The starting design was a helical minibinder of 93 residues that laid its first two helices against a DUF3297 family protein from Comamonas. Every structure and outcome described here came from computational prediction, and none from experiment.

Target sequence: MTQPTERPALPDHLSIDPRSPHFVAAVFEHDVGIRFNGQERQDVEEYCVSEGWVKVPAGKTLDRKGRPLLMKLKGTVEAYYR

Starting design: NLARDVIILVRYLLRRARPKNYRRVFRRIYQIFKDFGEEEPERIRRKVRELDRLRRRLRRARPEEEREYIRRIRIAIRELLRLLEEKLEEEEQ

Modelled complex:
């Protein structure tokens, strides 16, 4: 059992949605950086490194539960701790 | 625990808030609290409504007013975090 302060390796697939199976709370206790096609992005809601995509808000449109609609962008993903 | 995860996520987003993105970040934080807070006690729901009112005022604010609304929004978010923390502590009793 790991201690609460131990910084996990960044997962291949990560979501900021707490209801997602890809949400990992321990990761968000630290500062996560995400580069897409070599450029830093600060609007990434979900990523997968091995499949090569990020999901970002598609404008200001929200679904019925108040969550942003997302679009998938395919490309090179790098995740790191700052 | 969903409440604990929401606290972690909102703190994460606040650390990333900058002058260039305050409206986007505060909108996202409001969305999180609104989605989470529908099942919460009235004291929390009332604060979520206050956050939304402040956000709407910031959208209409003159440039000289923006800093004060940003300050008030940050205070409202921190109060919501405190209320969630109190709720978690009460449930542990």
């Amino acid at each position: 059992m790991t201690q609460p302060t131990e910084r996990p390796a960044l997962p291949d697939h990560l979501s900021i949605d707490p209801r997602s199976p890809h949400f990992v709370a321990a990761v968000f206790e630290h500062d996560v950086g995400i580069r897409f096609n070599g450029q830093e992005r600060q609007d990434v809601e979900e990523y997968c490194v091995s499949e090569g995509w990020v999901k970002v808000p598609a404008g200001k449109t929200l679904d019925r539960k108040g969550r942003p609609l997302l679009m998938k962008l395919k490309g090179t993903v790098e995740a790191y701790y700052r | 625990n969903l409440a604990r995860d929401v606290i972690i996520l909102v703190r994460y987003l606040l650390r990333r808030a900058r002058p260039k993105n305050y409206r986007r970040v505060f909108r996202r934080i409001y969305q999180i609290f609104k989605d989470f807070g529908e099942e919460e006690p009235e004291r929390i729901r009332r604060k979520v409504r206050e956050l939304d009112r402040l956000r709407r005022r910031l959208r209409r604010a003159r440039p000289e007013e923006e800093r004060e609304y940003i300050r008030r929004i940050r205070i409202a978010i921190r109060e919501l975090l405190r209320l969630l923390e109190e709720k978690l502590e009460e449930e542990e009793q």

Helix 1 supplied most of the nonpolar contact. Its Leu2, Asp5, Ile8, Leu9 and Tyr12 ran along a surface formed by target Ile16, Pro18, Arg19, Phe23, Phe28 and Val32, most of them in loops. Binder Tyr12, Arg15 and Arg16 also hydrogen bonded to the target backbone. Helix 2 was more polar, pairing binder Arg28 with target Glu45, and binder Asp35 with target Arg19 and Arg67. Each variant was made from, and compared with, the best design up to that point, called the parent sequence.

## Variant 1: D5E+R16N

D5E+R16N was predicted to leave binding about the same, and the parent sequence stayed. Binder Glu5 kept the contact with target Phe23 and also reached Pro18. The short binder Asn16 gave up arginine's salt bridge to target Asp31 and hydrogen bond to the Val32 backbone, but also removed a positive charge from beside target Arg82. Binder Arg15 took over the bridge to Asp31, which may have cushioned the loss.

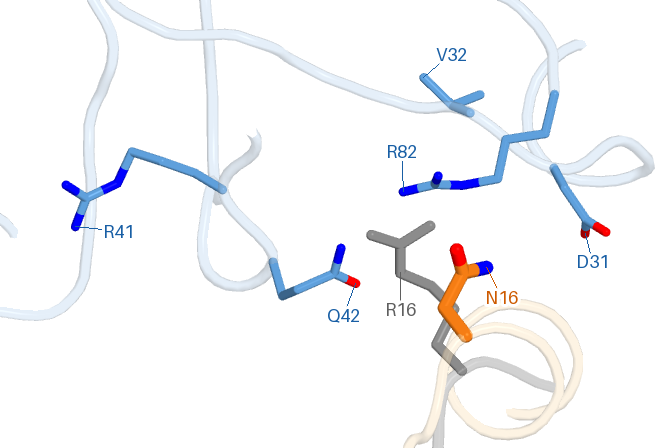
R16N near target Asp31, Val32 and Arg82, with the old side chain in gray, the new one in orange and target residues in blue. In every panel, a dashed line is a polar contact in that particular model; the text counts only contacts that most of the models share.

## Variant 2: I8M

I8M was predicted to impair binding and was dropped. Binder Ile8 had rested against target Phe28, whereas methionine lay against Ala25 instead. Both side chains are hydrophobic, so the likely difference was shape: a compact, branched residue seemed to meet the aromatic ring better than a long, flexible one.

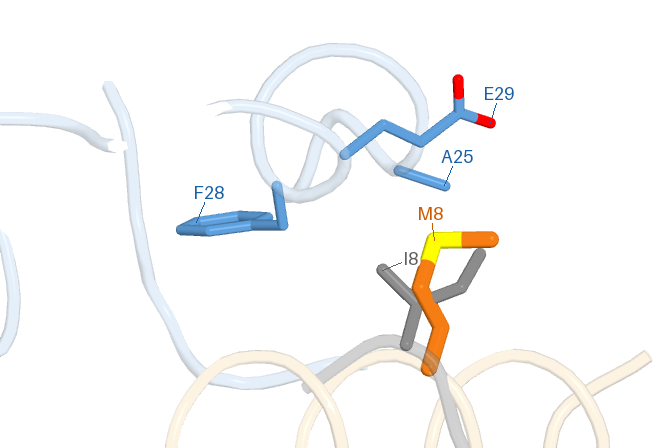
I8M with target Ala25, Phe28 and Glu29.

## Variant 3: D5K+R27D

The two charge reversals of D5K+R27D were predicted to be harmless, but offered no gain and were not kept. Binder Lys5 touched target Pro18 and Phe23 just as glutamate had, suggesting that charge mattered little there. On helix 2, Asp27 lost arginine's contact with target Lys60, along with the repulsion expected between two positive groups.

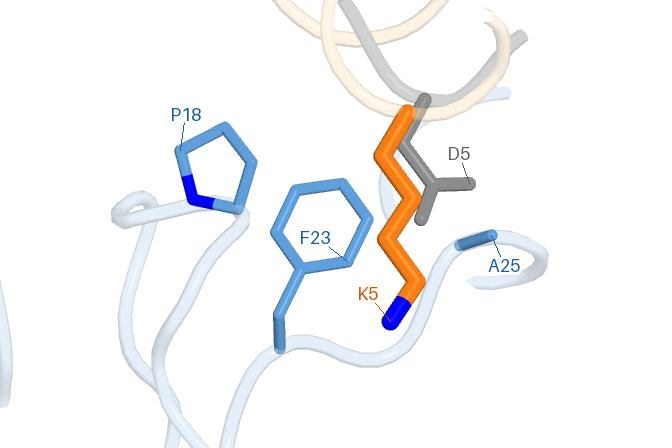
D5K beside target Pro18, Phe23 and Ala25.

## Variant 4: I8K+D35Y

With I8K+D35Y, the design was predicted to bind more weakly, so the parent sequence stood. Binder Lys8 left target Phe28 for a salt bridge with Glu29. Binder Tyr35 lay against target Arg19, Lys65 and Arg67, but its neutral ring could not reproduce aspartate's salt bridges to the arginines. Either exchange could have carried the cost.

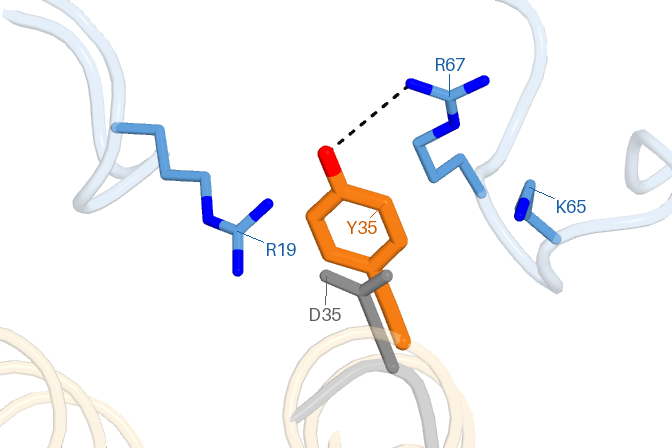
D35Y among target Arg19, Lys65 and Arg67.

## Variant 5: L2I+Y12H

L2I+Y12H was predicted to be harmful and was discarded. Binder Ile2 held on to target Pro18 but lost Arg19. Binder Tyr12 had spanned target Phe28 and Val32 and bonded to the Val32 backbone; the smaller histidine stayed on Phe28 and bonded to the backbone of Phe28 and His30. Losing the reach to Val32 was a plausible cause, although the two edits were not separated.

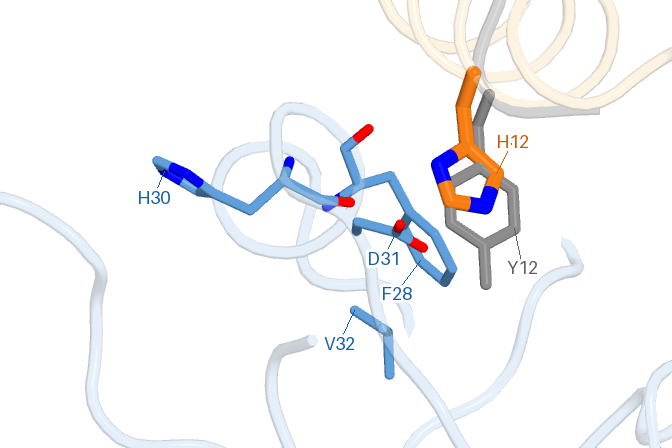
Y12H with target Phe28, His30, Asp31 and Val32.

## Variant 6: F36Y

F36Y made no appreciable difference to predicted binding and was not retained. Binder Phe36, on helix 2, only grazed target Arg19, and tyrosine did the same. The added hydroxyl found no partner on the target.

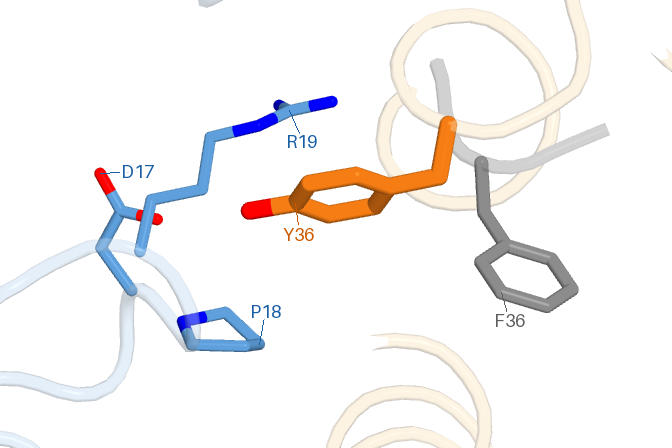
F36Y near target Asp17, Pro18 and Arg19.

## Variant 7: R28K+E66Y

R28K+E66Y was predicted to improve binding, and both edits entered the parent sequence. Binder Lys28 preserved the salt bridge to target Glu45 while giving up arginine's contact with Pro68. Binder position 66, on helix 4, had no lasting contact with the target as either glutamate or tyrosine. These contacts did not explain the gain, and neither edit could be credited alone.

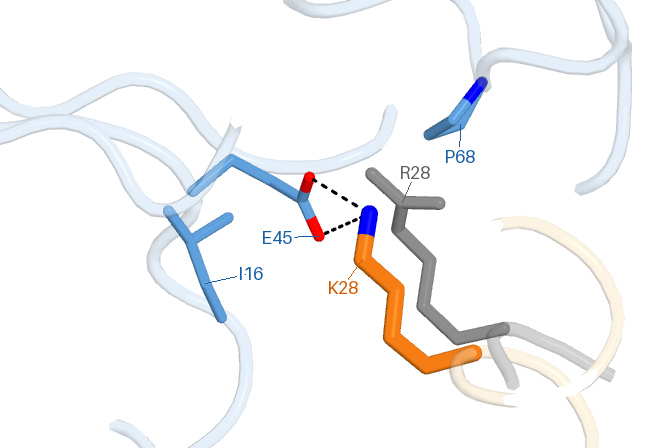
R28K with target Ile16, Glu45 and Pro68.

## Variant 8: I8Y+R24L

I8Y+R24L was predicted to impair binding severely and was rejected. In the parent sequence, binder Ile8 met target Phe28, while binder Arg24 lay along target Gln42 and bonded to its backbone. The variant could not be placed reliably on the target, so there were no new contacts to interpret. A bulky ring at position 8, the loss of a hydrogen bond donor at 24, or both may have been responsible.

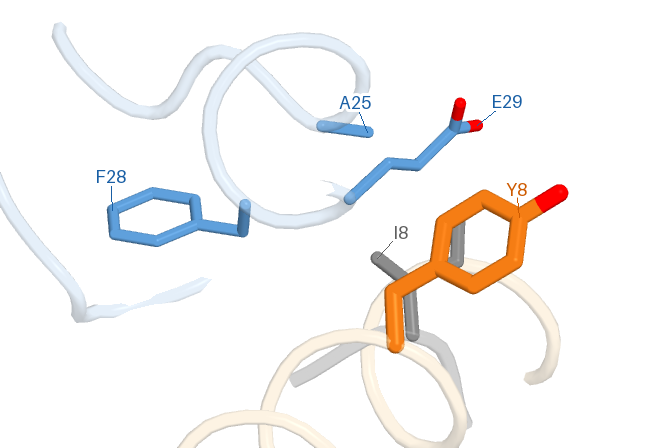
I8Y with target Ala25, Phe28 and Glu29.

## Variant 9: F36L

F36L was predicted to be harmless, with no benefit to carry forward. Leucine, like phenylalanine, only brushed target Arg19. Next door, binder Asp35 exchanged its salt bridge to that arginine for a backbone hydrogen bond. The interface apparently had no need of an aromatic ring at binder position 36.

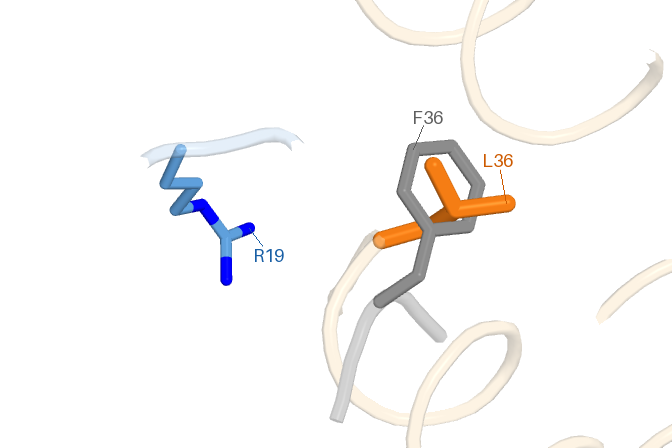
F36L beside target Arg19.

## Variant 10: I8Y+R16S

Much weaker binding was predicted for I8Y+R16S, and it was set aside. Binder Tyr8 lay on target Ala25 and Glu29 instead of Phe28. Binder Ser16 lost all of arginine's links to target Asp31, Val32 and Gln42. Since shortening position 16 had been tolerated in variant 1, and both variants containing I8Y had fared badly, tyrosine was the stronger suspect, though it was not tested alone.

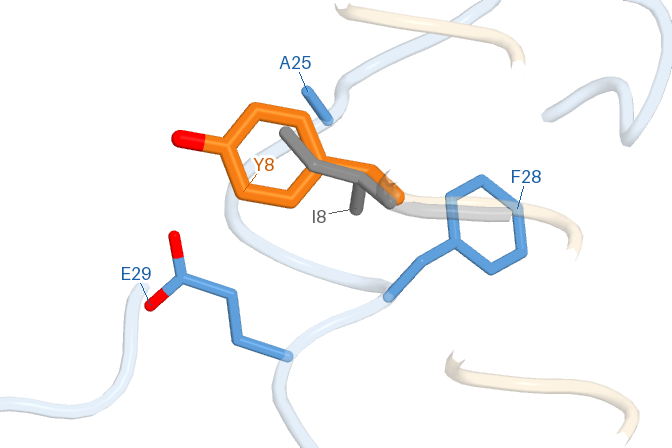
I8Y alongside target Ala25, Phe28 and Glu29.

## Variant 11: V6R+R24I

V6R+R24I was predicted to bind more weakly than the parent sequence and was not adopted. Binder Val6 had scarcely reached target Pro18; arginine made fuller contact but brought its positive charge close to target Arg19. Binder Ile24 lost both the packing and the hydrogen bond to target Gln42. Repulsion at one site and a missing anchor at the other could each have contributed.

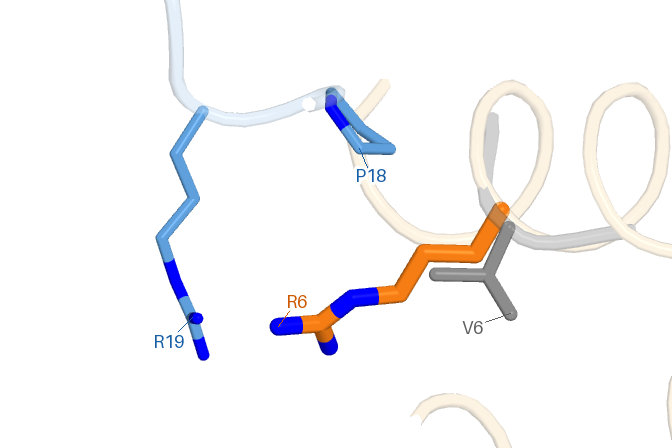
V6R near target Pro18 and Arg19.

## Variant 12: Y12W+K28R

Y12W+K28R was predicted to be harmful, and neither edit was kept. Binder Trp12 stayed on target Phe28 but lost Val32, bonding to the His30 backbone much as histidine had. Binder Arg16 also moved its hydrogen bond from target Val32 to His30. Restoring binder Arg28 recovered the contact with target Pro68 and kept the Glu45 bridge. Because that reversal undid part of an earlier favorable pair, the loss could not be assigned to tryptophan alone.

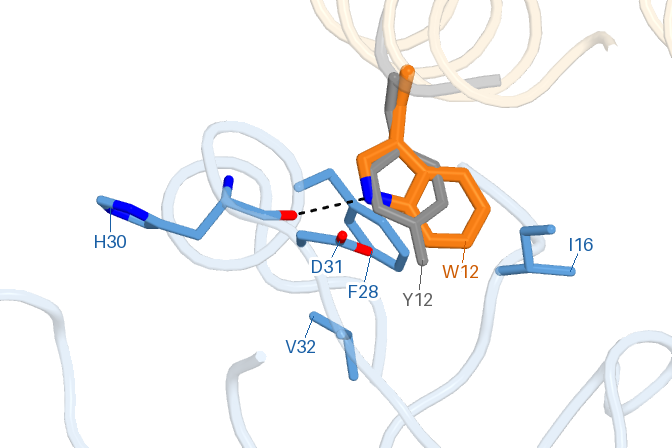
Y12W with target Phe28, His30, Asp31 and Val32.

## Variant 13: L9R

L9R was predicted to be very harmful and went no further. Binder Leu9 had sat against target Ile16 and Pro18, and with arginine there the complex had no dependable arrangement. A long, charged side chain was probably too costly to bury against this nonpolar patch.

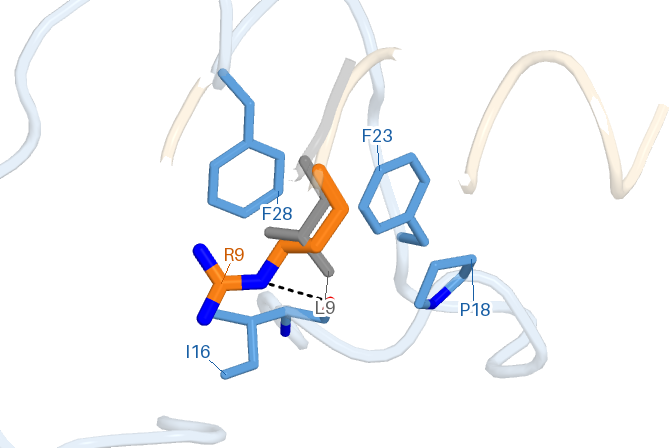
L9R with target Ile16, Pro18, Phe23 and Phe28.

## Variant 14: I8V

Predicted binding was essentially unchanged by I8V, so isoleucine stayed. Valine kept the contact with target Phe28 that methionine, lysine and tyrosine had failed to hold. Like isoleucine, it branches at the beta carbon, which supported the idea that binder position 8 suited a compact hydrophobic residue.

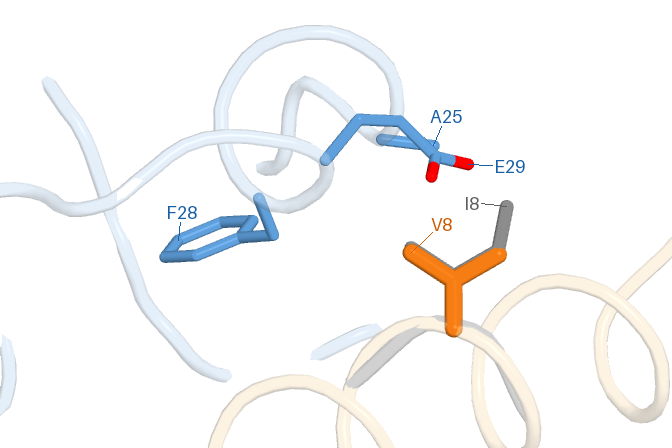
I8V beside target Ala25, Phe28 and Glu29.

## Variant 15: L9I

The L9I variant was predicted to bind more tightly and became the parent sequence. Binder Ile9 retained target Ile16 and Pro18 and added both Phe23 and Phe28, while binder Lys28 gained a contact with target Ile16. Leucine and isoleucine are isomers, so the benefit presumably came from shape. Moving the branch closer to the backbone appeared to let one side chain fit among all four nonpolar residues.

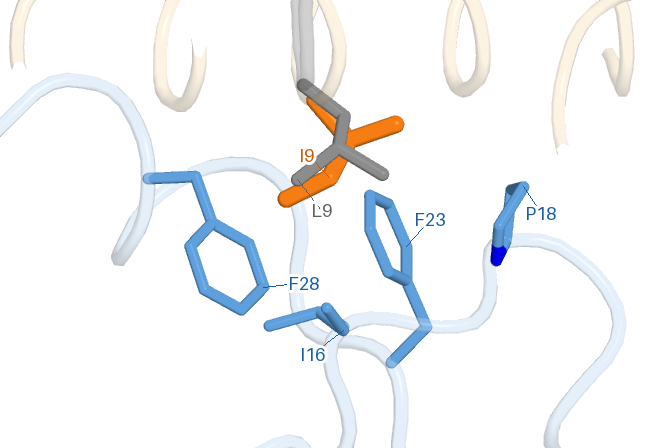
L9I among target Ile16, Pro18, Phe23 and Phe28.

## Variant 16: I9H

I9H was predicted to impair binding greatly, and Ile9 was retained. Where isoleucine had engaged target Ile16, Pro18, Phe23 and Phe28, histidine left the binder without a trustworthy placement. Together with L9R, this suggested that the patch tolerated polar side chains poorly, even a ring that might have stacked with the phenylalanines.

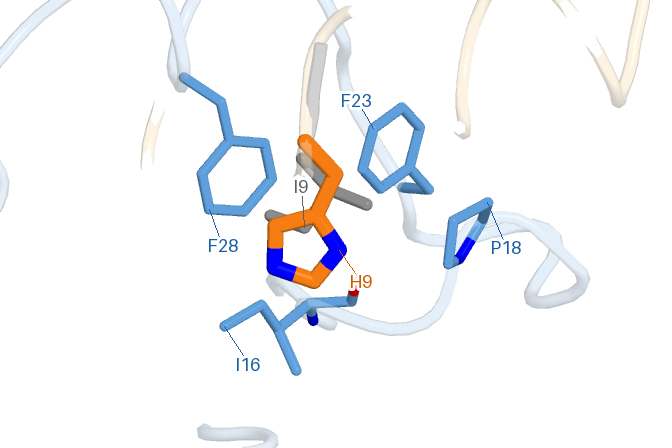
I9H with target Ile16, Pro18, Phe23 and Phe28.

## Variant 17: K34R

K34R was predicted to be neutral and was not taken up. Binder Lys34, on helix 2, made no consistent contact with the target, and arginine only skimmed target Lys65 and Gly66. A swap that preserved charge at the rim probably had little to act on.

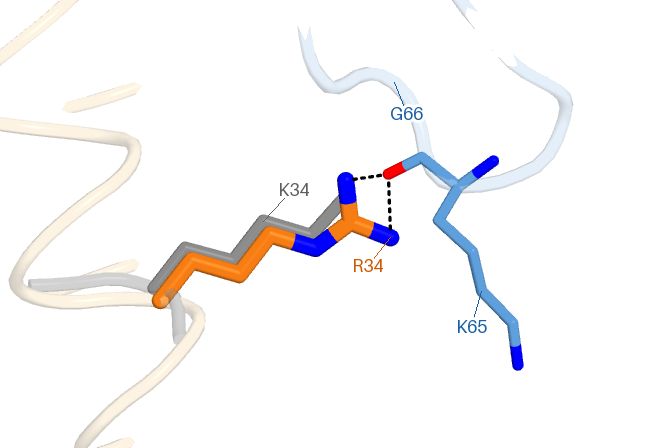
K34R near target Lys65 and Gly66.

## Variant 18: F36E

F36E was predicted neither to improve nor to impair binding, leaving the parent sequence in place. Binder Glu36 formed a salt bridge with target Arg19, which phenylalanine had hardly touched. Surface ion pairs often gain little over the water they displace, and binder Asp35 already paired with this arginine, so a second partner may have been redundant.

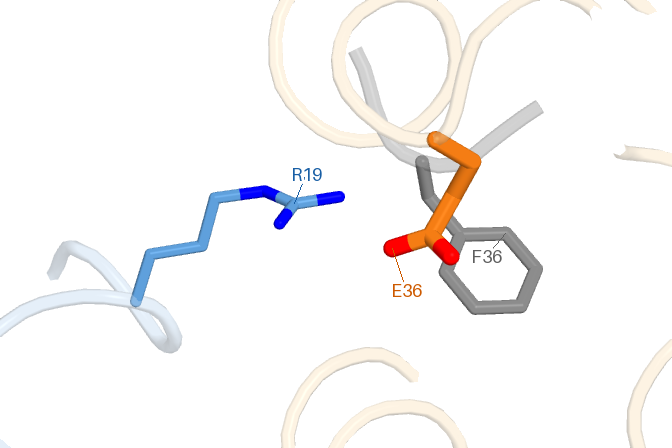
F36E beside target Arg19.

## The resulting design

The best design was variant 15, carrying L9I+R28K+E66Y relative to the start. It was predicted to bind far more tightly than the starting design, and its interface was modelled with confidence.

Final sequence: NLARDVIIIVRYLLRRARPKNYRRVFRKIYQIFKDFGEEEPERIRRKVRELDRLRRRLRRARPEEYREYIRRIRIAIRELLRLLEEKLEEEEQ

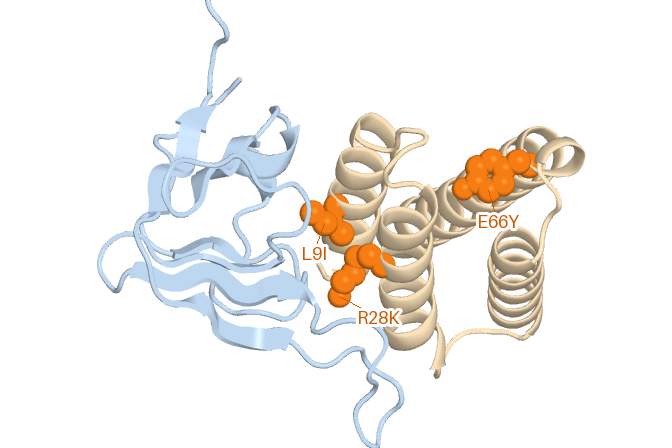
The whole final complex, with the target in pale blue, the binder in pale orange and the side chains that differ from the start as orange spheres.

## What this target wants from a binder

The predictions favored a helix presenting compact, beta-branched hydrophobic residues to target Ile16, Pro18, Phe23 and Phe28. At binder position 9, isoleucine did better than leucine, while arginine and histidine were strongly disfavored. Position 8 accepted isoleucine or valine against target Phe28, and every variant with a longer or bulkier residue there fared worse. Tyrosine appeared to suit binder position 12, where it covered target Phe28 and reached the Val32 backbone, although its replacements were tested only alongside other edits.

Around that center, the favored design kept a set of polar contacts: binder Lys28 with target Glu45, binder Asp35 with target Arg19, and binder Arg24 with the backbone of target Gln42. The evidence for each came from paired edits and was therefore less secure. Binder positions 5, 27, 34 and 36 were permissive, and position 16 tolerated asparagine in one pairing. The predictions argued against burying polar groups in the nonpolar patch and, more tentatively, against adding positive charge near target Arg19. An extra salt bridge at the rim brought no evident benefit, whereas a better-shaped hydrophobic side chain at the center did.